# Reading the interface between a nanobody and an Ltp-like domain

The starting design is a 113-residue nanobody (VHH) modelled with all three CDR loops against a largely helical target, a putative host cell surface-exposed lipoprotein Ltp-like HTH region domain-containing protein from the Terrabacteria group.

Target sequence: METEVKEEDTIPREYKAALQKAASYAENMYMSKAAIYDQLVSEYGEGFPPEAAQYAIDNIEWNWKENALKKAQSYAETMSMSDSSIYEQLVSEHGEKFTPEEAQYAIDNLK

Starting nanobody: QVQLQESGGGLVQAGGSLRLSCAASGNIVRLAIMGWYRQAPGKEREFVAAITLLGYTNYADSVKGRFTISRDNAKNTVYLQMNSLKPEDTAVYYCASDDGRYWGQGTQVTVSS

The predicted pose of the binder on its target:
Amino acid sequence: METEVKEEDTIPREYKAALQKAASYAENMYMSKAAIYDQLVSEYGEGFPPEAAQYAIDNIEWNWKENALKKAQSYAETMSMSDSSIYEQLVSEHGEKFTPEEAQYAIDNLK
Amino acid sequence: QVQLQESGGGLVQAGGSLRLSCAASGNIVRLAIMGWYRQAPGKEREFVAAITLLGYTNYADSVKGRFTISRDNAKNTVYLQMNSLKPEDTAVYYCASDDGRYWGQGTQVTVSS
Repeated sequence: METEVKEEDTIPREYKAALQKAASYAENMYMSKAAIYDQLVSEYGEGFPPEAAQYAIDNIEWNWKENALKKAQSYAETMSMSDSSIYEQLVSEHGEKFTPEEAQYAIDNLK
Repeated sequence: QVQLQESGGGLVQAGGSLRLSCAASGNIVRLAIMGWYRQAPGKEREFVAAITLLGYTNYADSVKGRFTISRDNAKNTVYLQMNSLKPEDTAVYYCASDDGRYWGQGTQVTVSS
């Protein structure tokens, strides 16, 4: 663990903070990677500099396909939507912003 | 964190109308599903209506044709237009977001006969 402490000491505080926030959004709000970037940089959101938000996105490790599935389950249960309508919610730039691969995984694994 | 604040409740005569509003505040720019639930005394909380970021809607059968949900994404605000109100619509109405992860404190709607 001491090697990791020294590496973290060279990383700017704002970069580490952005990464911590990204993990929180992924875990607690089931967000896509792209939507988390938007949340991190927005002046109406976290307001991080783009380079800190980019560092967070480049270094976060998360099961994005599982987040897409959790969102898909929500749309199915609450909105009674068809698979194609859920897929559109998941990939749309004005929706969840998951990748097509992540959205397809979610649709394929809906129960 | 996300805070939800309902407004627009009150007392209204049967056949009347009310418009509920729910504003989301905090530093969140994206709420995937916003909706309304209601709870009458002695009953379980029930789904009323919900709307997605893309405008897809769902309504409970009991309110279809009478209630209309809409949202203003720029204001992070959802609305419930309630027409042709009946005494059985009397309840505390709760705004909810992201599958009930965030809830407002509720607004009372009372429909007198």

Residues are numbered sequentially along each chain, not by an antibody scheme. All structures and binding effects here come from calculation, not experiment.

CDR1 reaches from the target's M29, D38 and Q39 across to the helix bearing Y75 and M79. CDR2 covers the target's M79, Q89 and the loop around H94, while CDR3 touches its N28, S74 and T78. Each variant is built on, and compared with, the working design, meaning the best so far. Edited positions always belong to the nanobody.

## CDR1 and CDR3 at the target's helices

What follows from changing N to F at position 27 in CDR1?

Prediction: The calculation has no real preference, and N27 stays. Asparagine lies against the target's G45 and hydrogen-bonds through its backbone to Q39. Phenylalanine instead meets the target's M29 and makes a backbone bond with Y44. The nanobody's G26 gains hydrogen bonds, but its R30 and I33 lose contacts, so the changes may cancel.

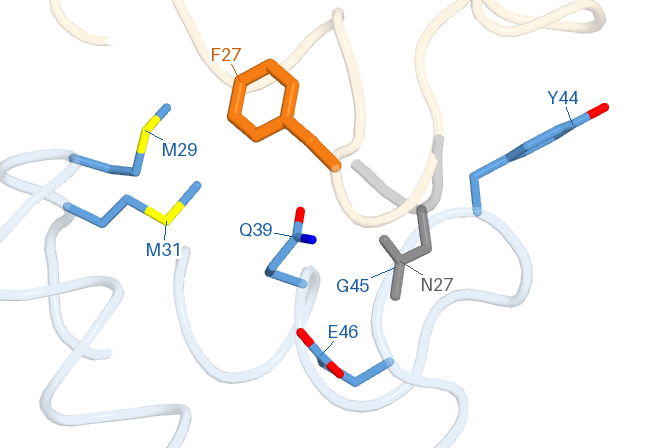
N to F at position 27 near target M29, Q39 and Y44, with the old side chain gray, the new one orange and target residues blue. Each close-up shows one of several predicted models, with close polar atoms joined by dashes; only those that persist from model to model count as bonds in the text.

How does R to S at position 30 in CDR1 fare?

Prediction: It is strongly disfavored by the calculation. Arginine forms a salt bridge with the target's D38 and a hydrogen bond to the G95 backbone, despite the like charge of K97 nearby. The serine variant cannot be placed reliably, plausibly because a short, neutral side chain cannot supply those links.

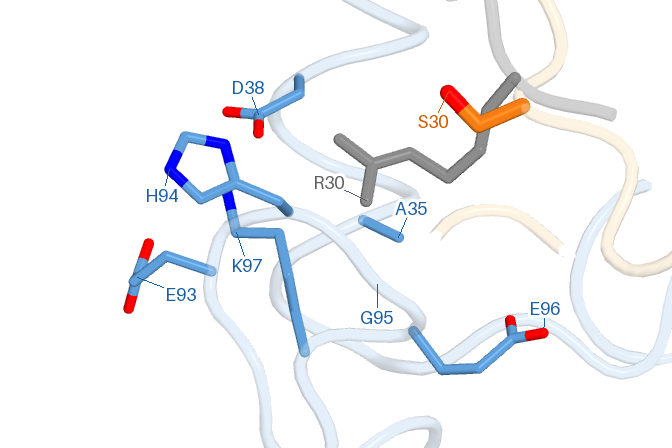
R to S at position 30, with target D38, G95 and K97.

What is the effect of D to T at position 99 in CDR3?

Prediction: Predicted affinity decreases sharply. Aspartate hydrogen-bonds to the target's S74 and T78, whose hydroxyls are natural partners for a carboxylate. No dependable complex emerges with threonine, suggesting that its shorter, neutral side chain is a poor substitute.

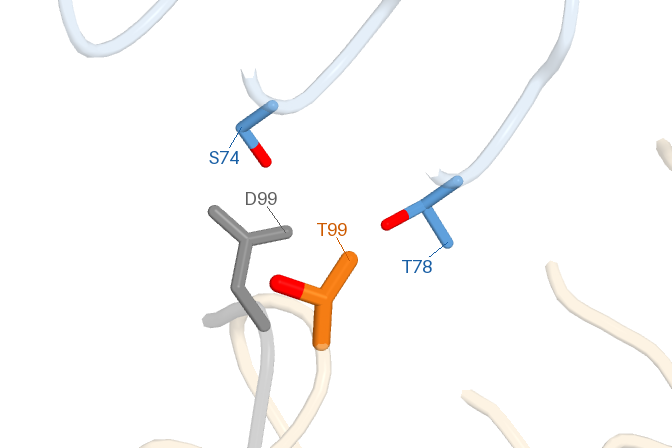
D to T at position 99, overlaid on the earlier design's pose beside target S74 and T78.

And I to V at position 33 in CDR1?

Prediction: This edit is computed to be highly unfavorable. Isoleucine nestles against the target's S74, Y75, T78 and M79, whereas the valine variant has no well-defined binding position. Valine is only one carbon smaller, so the fit here may be exacting.

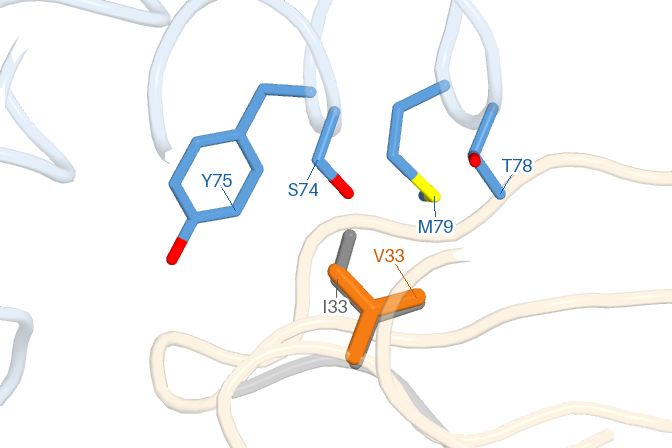
I to V at position 33, with target S74, Y75, T78 and M79.

## Along the CDR2 face

What happens with L to H at position 53 together with N to Q at position 58?

Prediction: The pair is predicted to destabilize the complex. Histidine keeps leucine's contact with the target's G95 and adds a hydrogen bond to its backbone. Glutamine still rests against the target's M79 but lacks asparagine's bond to the T78 backbone. That loss may matter, though the two edits cannot be judged separately.

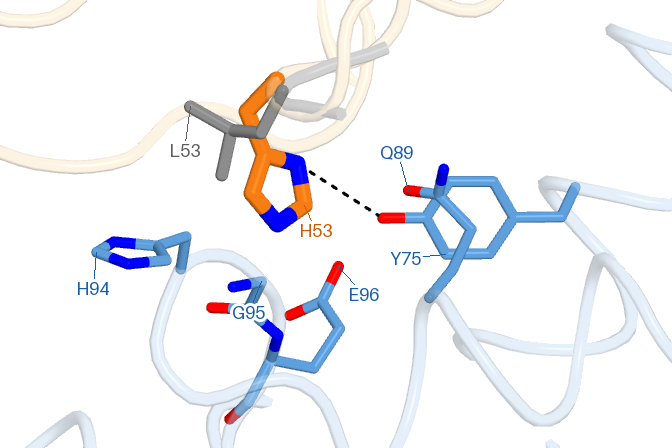
L to H at position 53, near target H94, G95 and E96.

How does the calculation treat Y to N at position 56?

Prediction: The edit is disfavored. Tyrosine spans the target's M81 and S85, while asparagine reaches only M81. The small amide probably covers this surface less well than a broad ring.

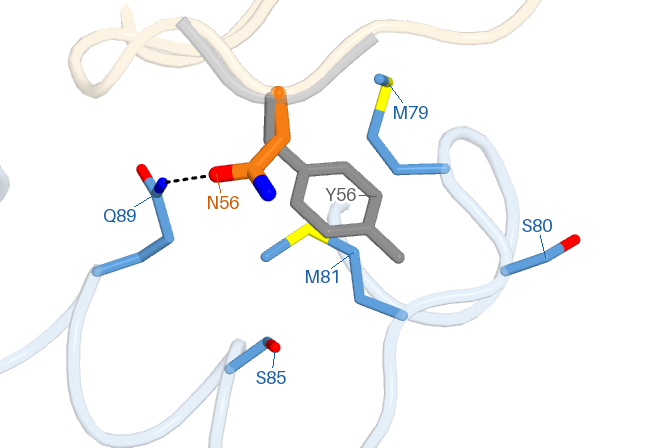
Y to N at position 56, with target M81 and S85.

What about L to H at position 54?

Prediction: A large decrease in affinity is predicted. Leucine sits among the target's E88, Q89, S92 and H94, and with histidine the complex becomes uncertain. Even polar neighbors offer carbon surfaces, which a branched aliphatic group may fit better than a flat, polar ring.

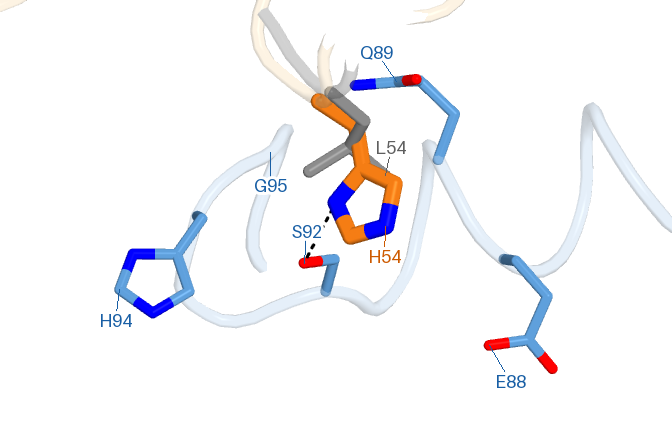
L to H at position 54, among target E88, Q89, S92 and H94.

## CDR1 beside target D38 and Q39

What does V to K at position 29 do?

Prediction: It is predicted to destabilize the complex severely. Valine lies against the target's Q39 and Y44, with its backbone hydrogen-bonded to Q39. The lysine variant finds no trustworthy placement, perhaps because a long, charged chain is ill suited to this close contact.

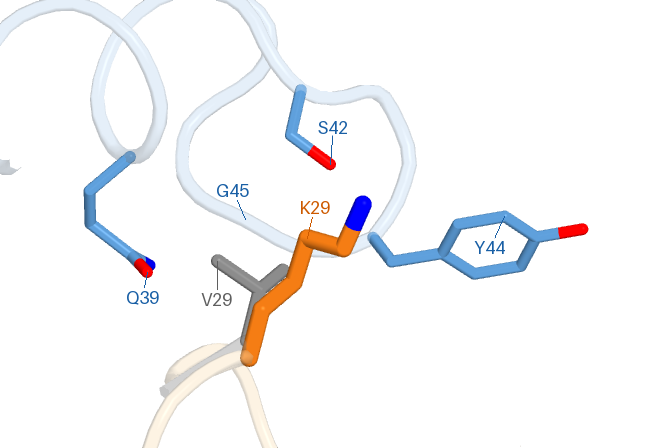
V to K at position 29, with target Q39, S42 and Y44.

What is the result of R to D at position 30?

Prediction: Predicted affinity decreases. The salt bridge to the target's D38 and the bond to the G95 backbone disappear, and aspartate only grazes Q39. As with serine, losing arginine's reach and positive charge is the likely cost. The contacts do not explain why aspartate is penalized less than serine.

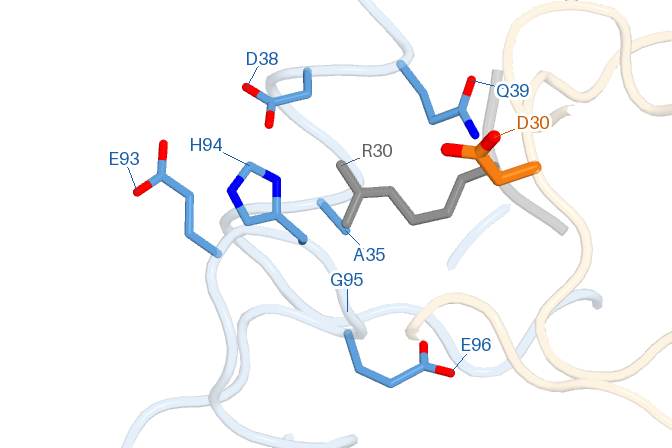
R to D at position 30, near target D38, Q39 and G95.

## Around target M79

How does N to K at position 58 in CDR2 compare?

Prediction: It is favored by the calculation and enters the working design. Lysine keeps the contact with the target's M79 and exchanges the hydrogen bond to the T78 backbone for one to S80. Its long chain can plausibly lie along the methionine while the amine reaches a new partner, something the earlier glutamine did not achieve.

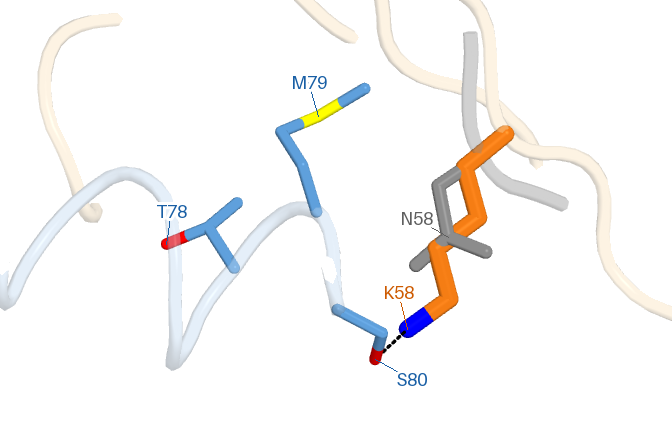
N to K at position 58, with target T78, M79 and S80.

What comes of I to R at position 33 in CDR1?

Prediction: The calculation heavily disfavors it. Arginine touches the target's T78 and M79 and hydrogen-bonds to T78, but gives up isoleucine's contact with Y75. The nanobody's D99 also loses its bond to target T78. Taken with the valine variant, this suggests that isoleucine's particular size and shape matter.

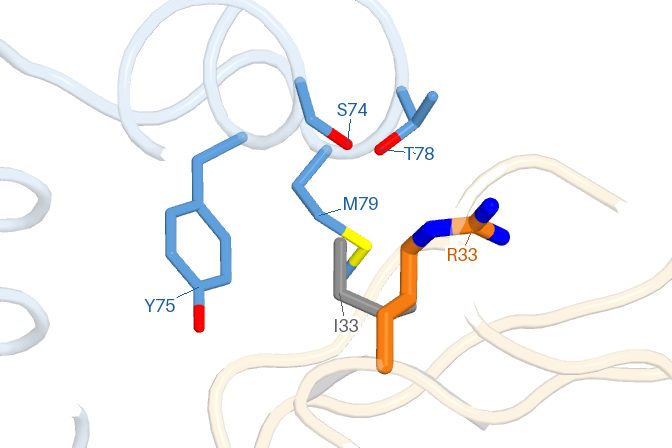
I to R at position 33, with target Y75, T78 and M79.

And T to L at position 52 in CDR2?

Prediction: Computed affinity decreases steeply. Threonine fits against the target's Y75, M79 and Q89 and hydrogen-bonds to Q89. The leucine variant has no reliable bound arrangement. It lacks the hydroxyl and adds bulk, and either could be responsible.

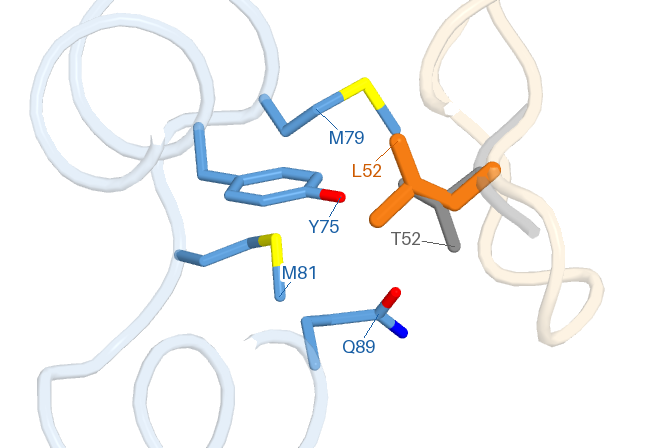
T to L at position 52, with target Y75, M79 and Q89.

## Across the three loops

What happens when V to Q at position 29 accompanies A to D at position 50?

Prediction: The combination is computed to be very unfavorable. Valine touches the target's Q39 and Y44, and alanine, in CDR2, touches M79. With both replaced, the model cannot settle on a complex. Each edit puts a polar group where a small nonpolar one sat, so either or both may be at fault.

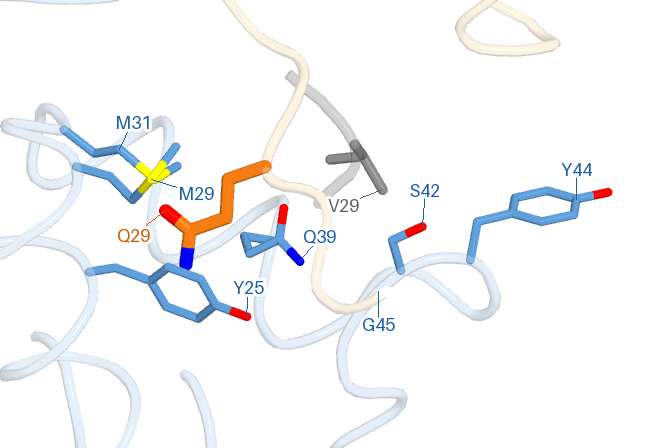
V to Q at position 29, overlaid on the earlier design's pose near target Q39 and Y44.

What is the effect of A to S at position 32 in CDR1?

Prediction: The edit is predicted to stabilize the complex and is carried forward. Alanine only skims the target's K71, Y75 and E96. Serine hydrogen-bonds to K71 and E96, and the nanobody's R101 gains contact with target M29. A hydroxyl can both accept and donate hydrogen bonds, which probably suits a spot between opposite charges.

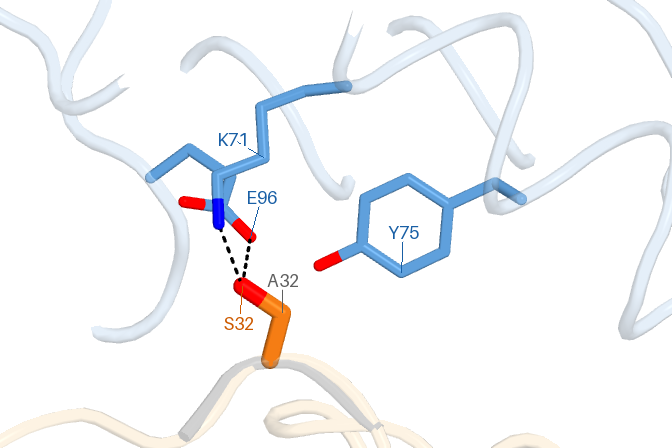
A to S at position 32, with target K71, Y75 and E96.

How does R to K at position 30 fare alongside T to Y at position 52?

Prediction: This variant is strongly disfavored, and its binding position is unresolved. In the working design, arginine pairs with the target's D38 and bonds to the backbones of E93 and G95, while threonine bonds to Q89. Lysine keeps the charge but has fewer hydrogen-bond donors, and tyrosine may crowd threonine's site. Their separate effects are unknown.

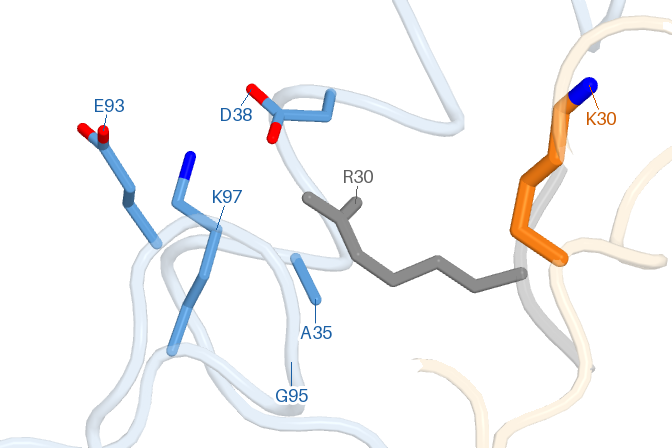
R to K at position 30, overlaid on the earlier design's pose near target D38, E93 and G95.

What follows from V to I at position 29 with L to R at position 53?

Prediction: Predicted affinity increases, and both edits join the working design. Isoleucine preserves valine's contacts with the target's Q39 and Y44, including the backbone bond, and extends to D38 and S42. Arginine trades leucine's contact with target G95 for a hydrogen bond to the H94 backbone. Fuller packing and the new bond could each help, but neither edit is tested alone.

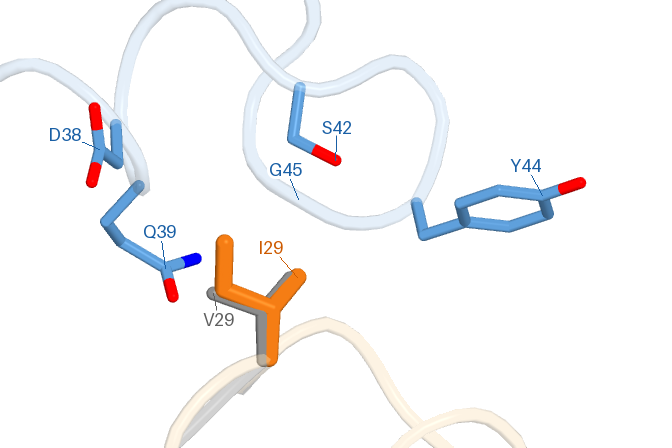
V to I at position 29, with target D38, Q39, S42 and Y44.

What about T to F at position 52 with R to W at position 101?

Prediction: Together they are predicted to destabilize the complex greatly, leaving no credible docked structure. Phenylalanine cannot reproduce threonine's bond to the target's Q89. Tryptophan replaces a CDR3 arginine that bonds to the target's N28 backbone and touches M29. Crowding at position 52 would fit the leucine and tyrosine variants too, although tryptophan's share is unknown.

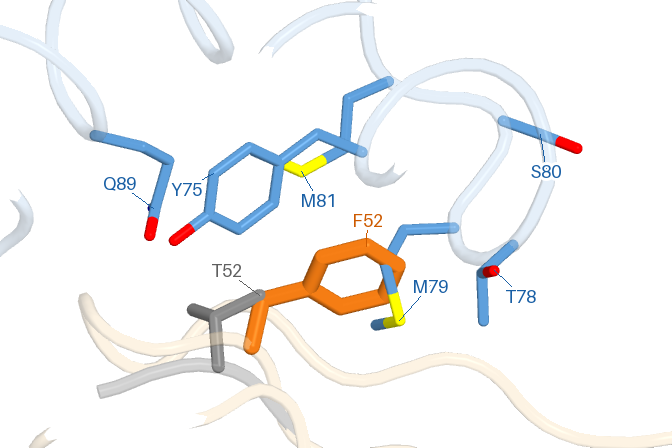
T to F at position 52, overlaid on the earlier design's pose near target Y75, M79 and Q89.

How do L to F at position 54 and Y to S at position 56 fare together in CDR2?

Prediction: The pair is computed to be highly unfavorable. Phenylalanine retains leucine's contacts with the target's S92 and H94 but loses E88 and Q89. Serine keeps tyrosine's contact with M81 but misses S85. Elsewhere, the nanobody's K58 gains contact with target S80, while its T52 no longer lies snugly against Q89. Reduced coverage of this helix is a plausible cause, which cannot be assigned to one edit.

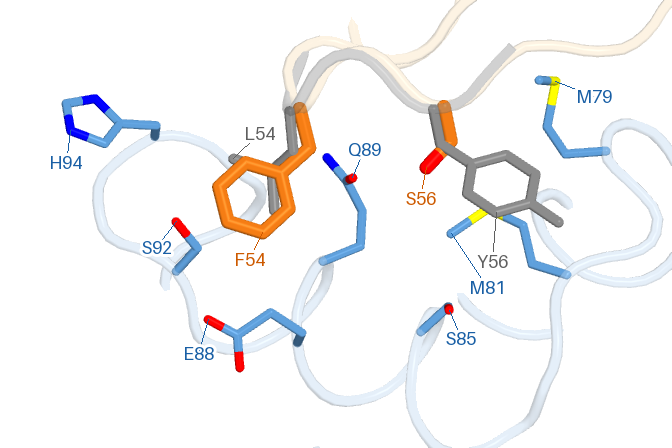
L to F at position 54 and Y to S at position 56, near target M81, S85, E88, Q89, S92 and H94.

## What the target asks of a binder

The best design carries V to I at position 29, A to S at position 32, L to R at position 53 and N to K at position 58. The calculation favors it strongly over the start and models its interface with confidence.

Final nanobody: QVQLQESGGGLVQAGGSLRLSCAASGNIIRLSIMGWYRQAPGKEREFVAAITRLGYTKYADSVKGRFTISRDNAKNTVYLQMNSLKPEDTAVYYCASDDGRYWGQGTQVTVSS

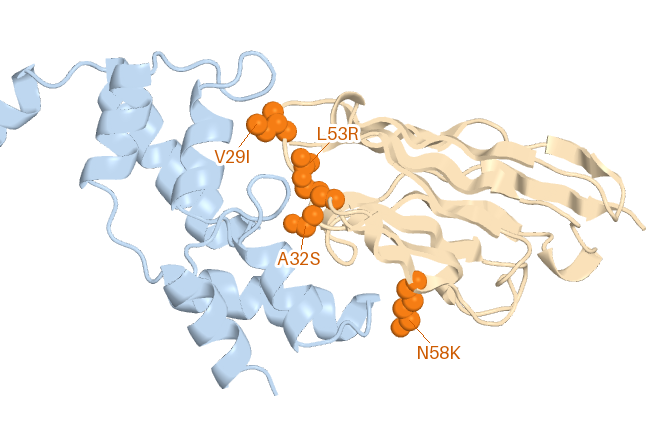
The final complex, with the target pale blue, the nanobody pale orange and the side chains that differ from the start as orange spheres.

The predictions favor closely fitting aliphatic side chains at three nanobody positions: I29 against the target's Q39 and Y44, I33 against Y75 and M79, and L54 between Q89 and H94. They also favor keeping the broad ring of Y56 over the target's M81 and S85.

Among polar groups, they favor the nanobody's R30 for its reach to target D38, the small hydroxyl of S32 between K71 and E96, that of T52 at Q89, and the carboxylate of D99 at S74 and T78. Long, basic side chains suit position 58, reaching target S80, and possibly position 53, reaching the H94 backbone, although arginine there and isoleucine at 29 are supported only as a pair.

The calculations argue against short side chains at nanobody positions 30 and 56, lysine at 29, a smaller or charged residue at 33, extra bulk at 52 and rings at 54. Overall, they favor added contacts that leave the existing close packing intact.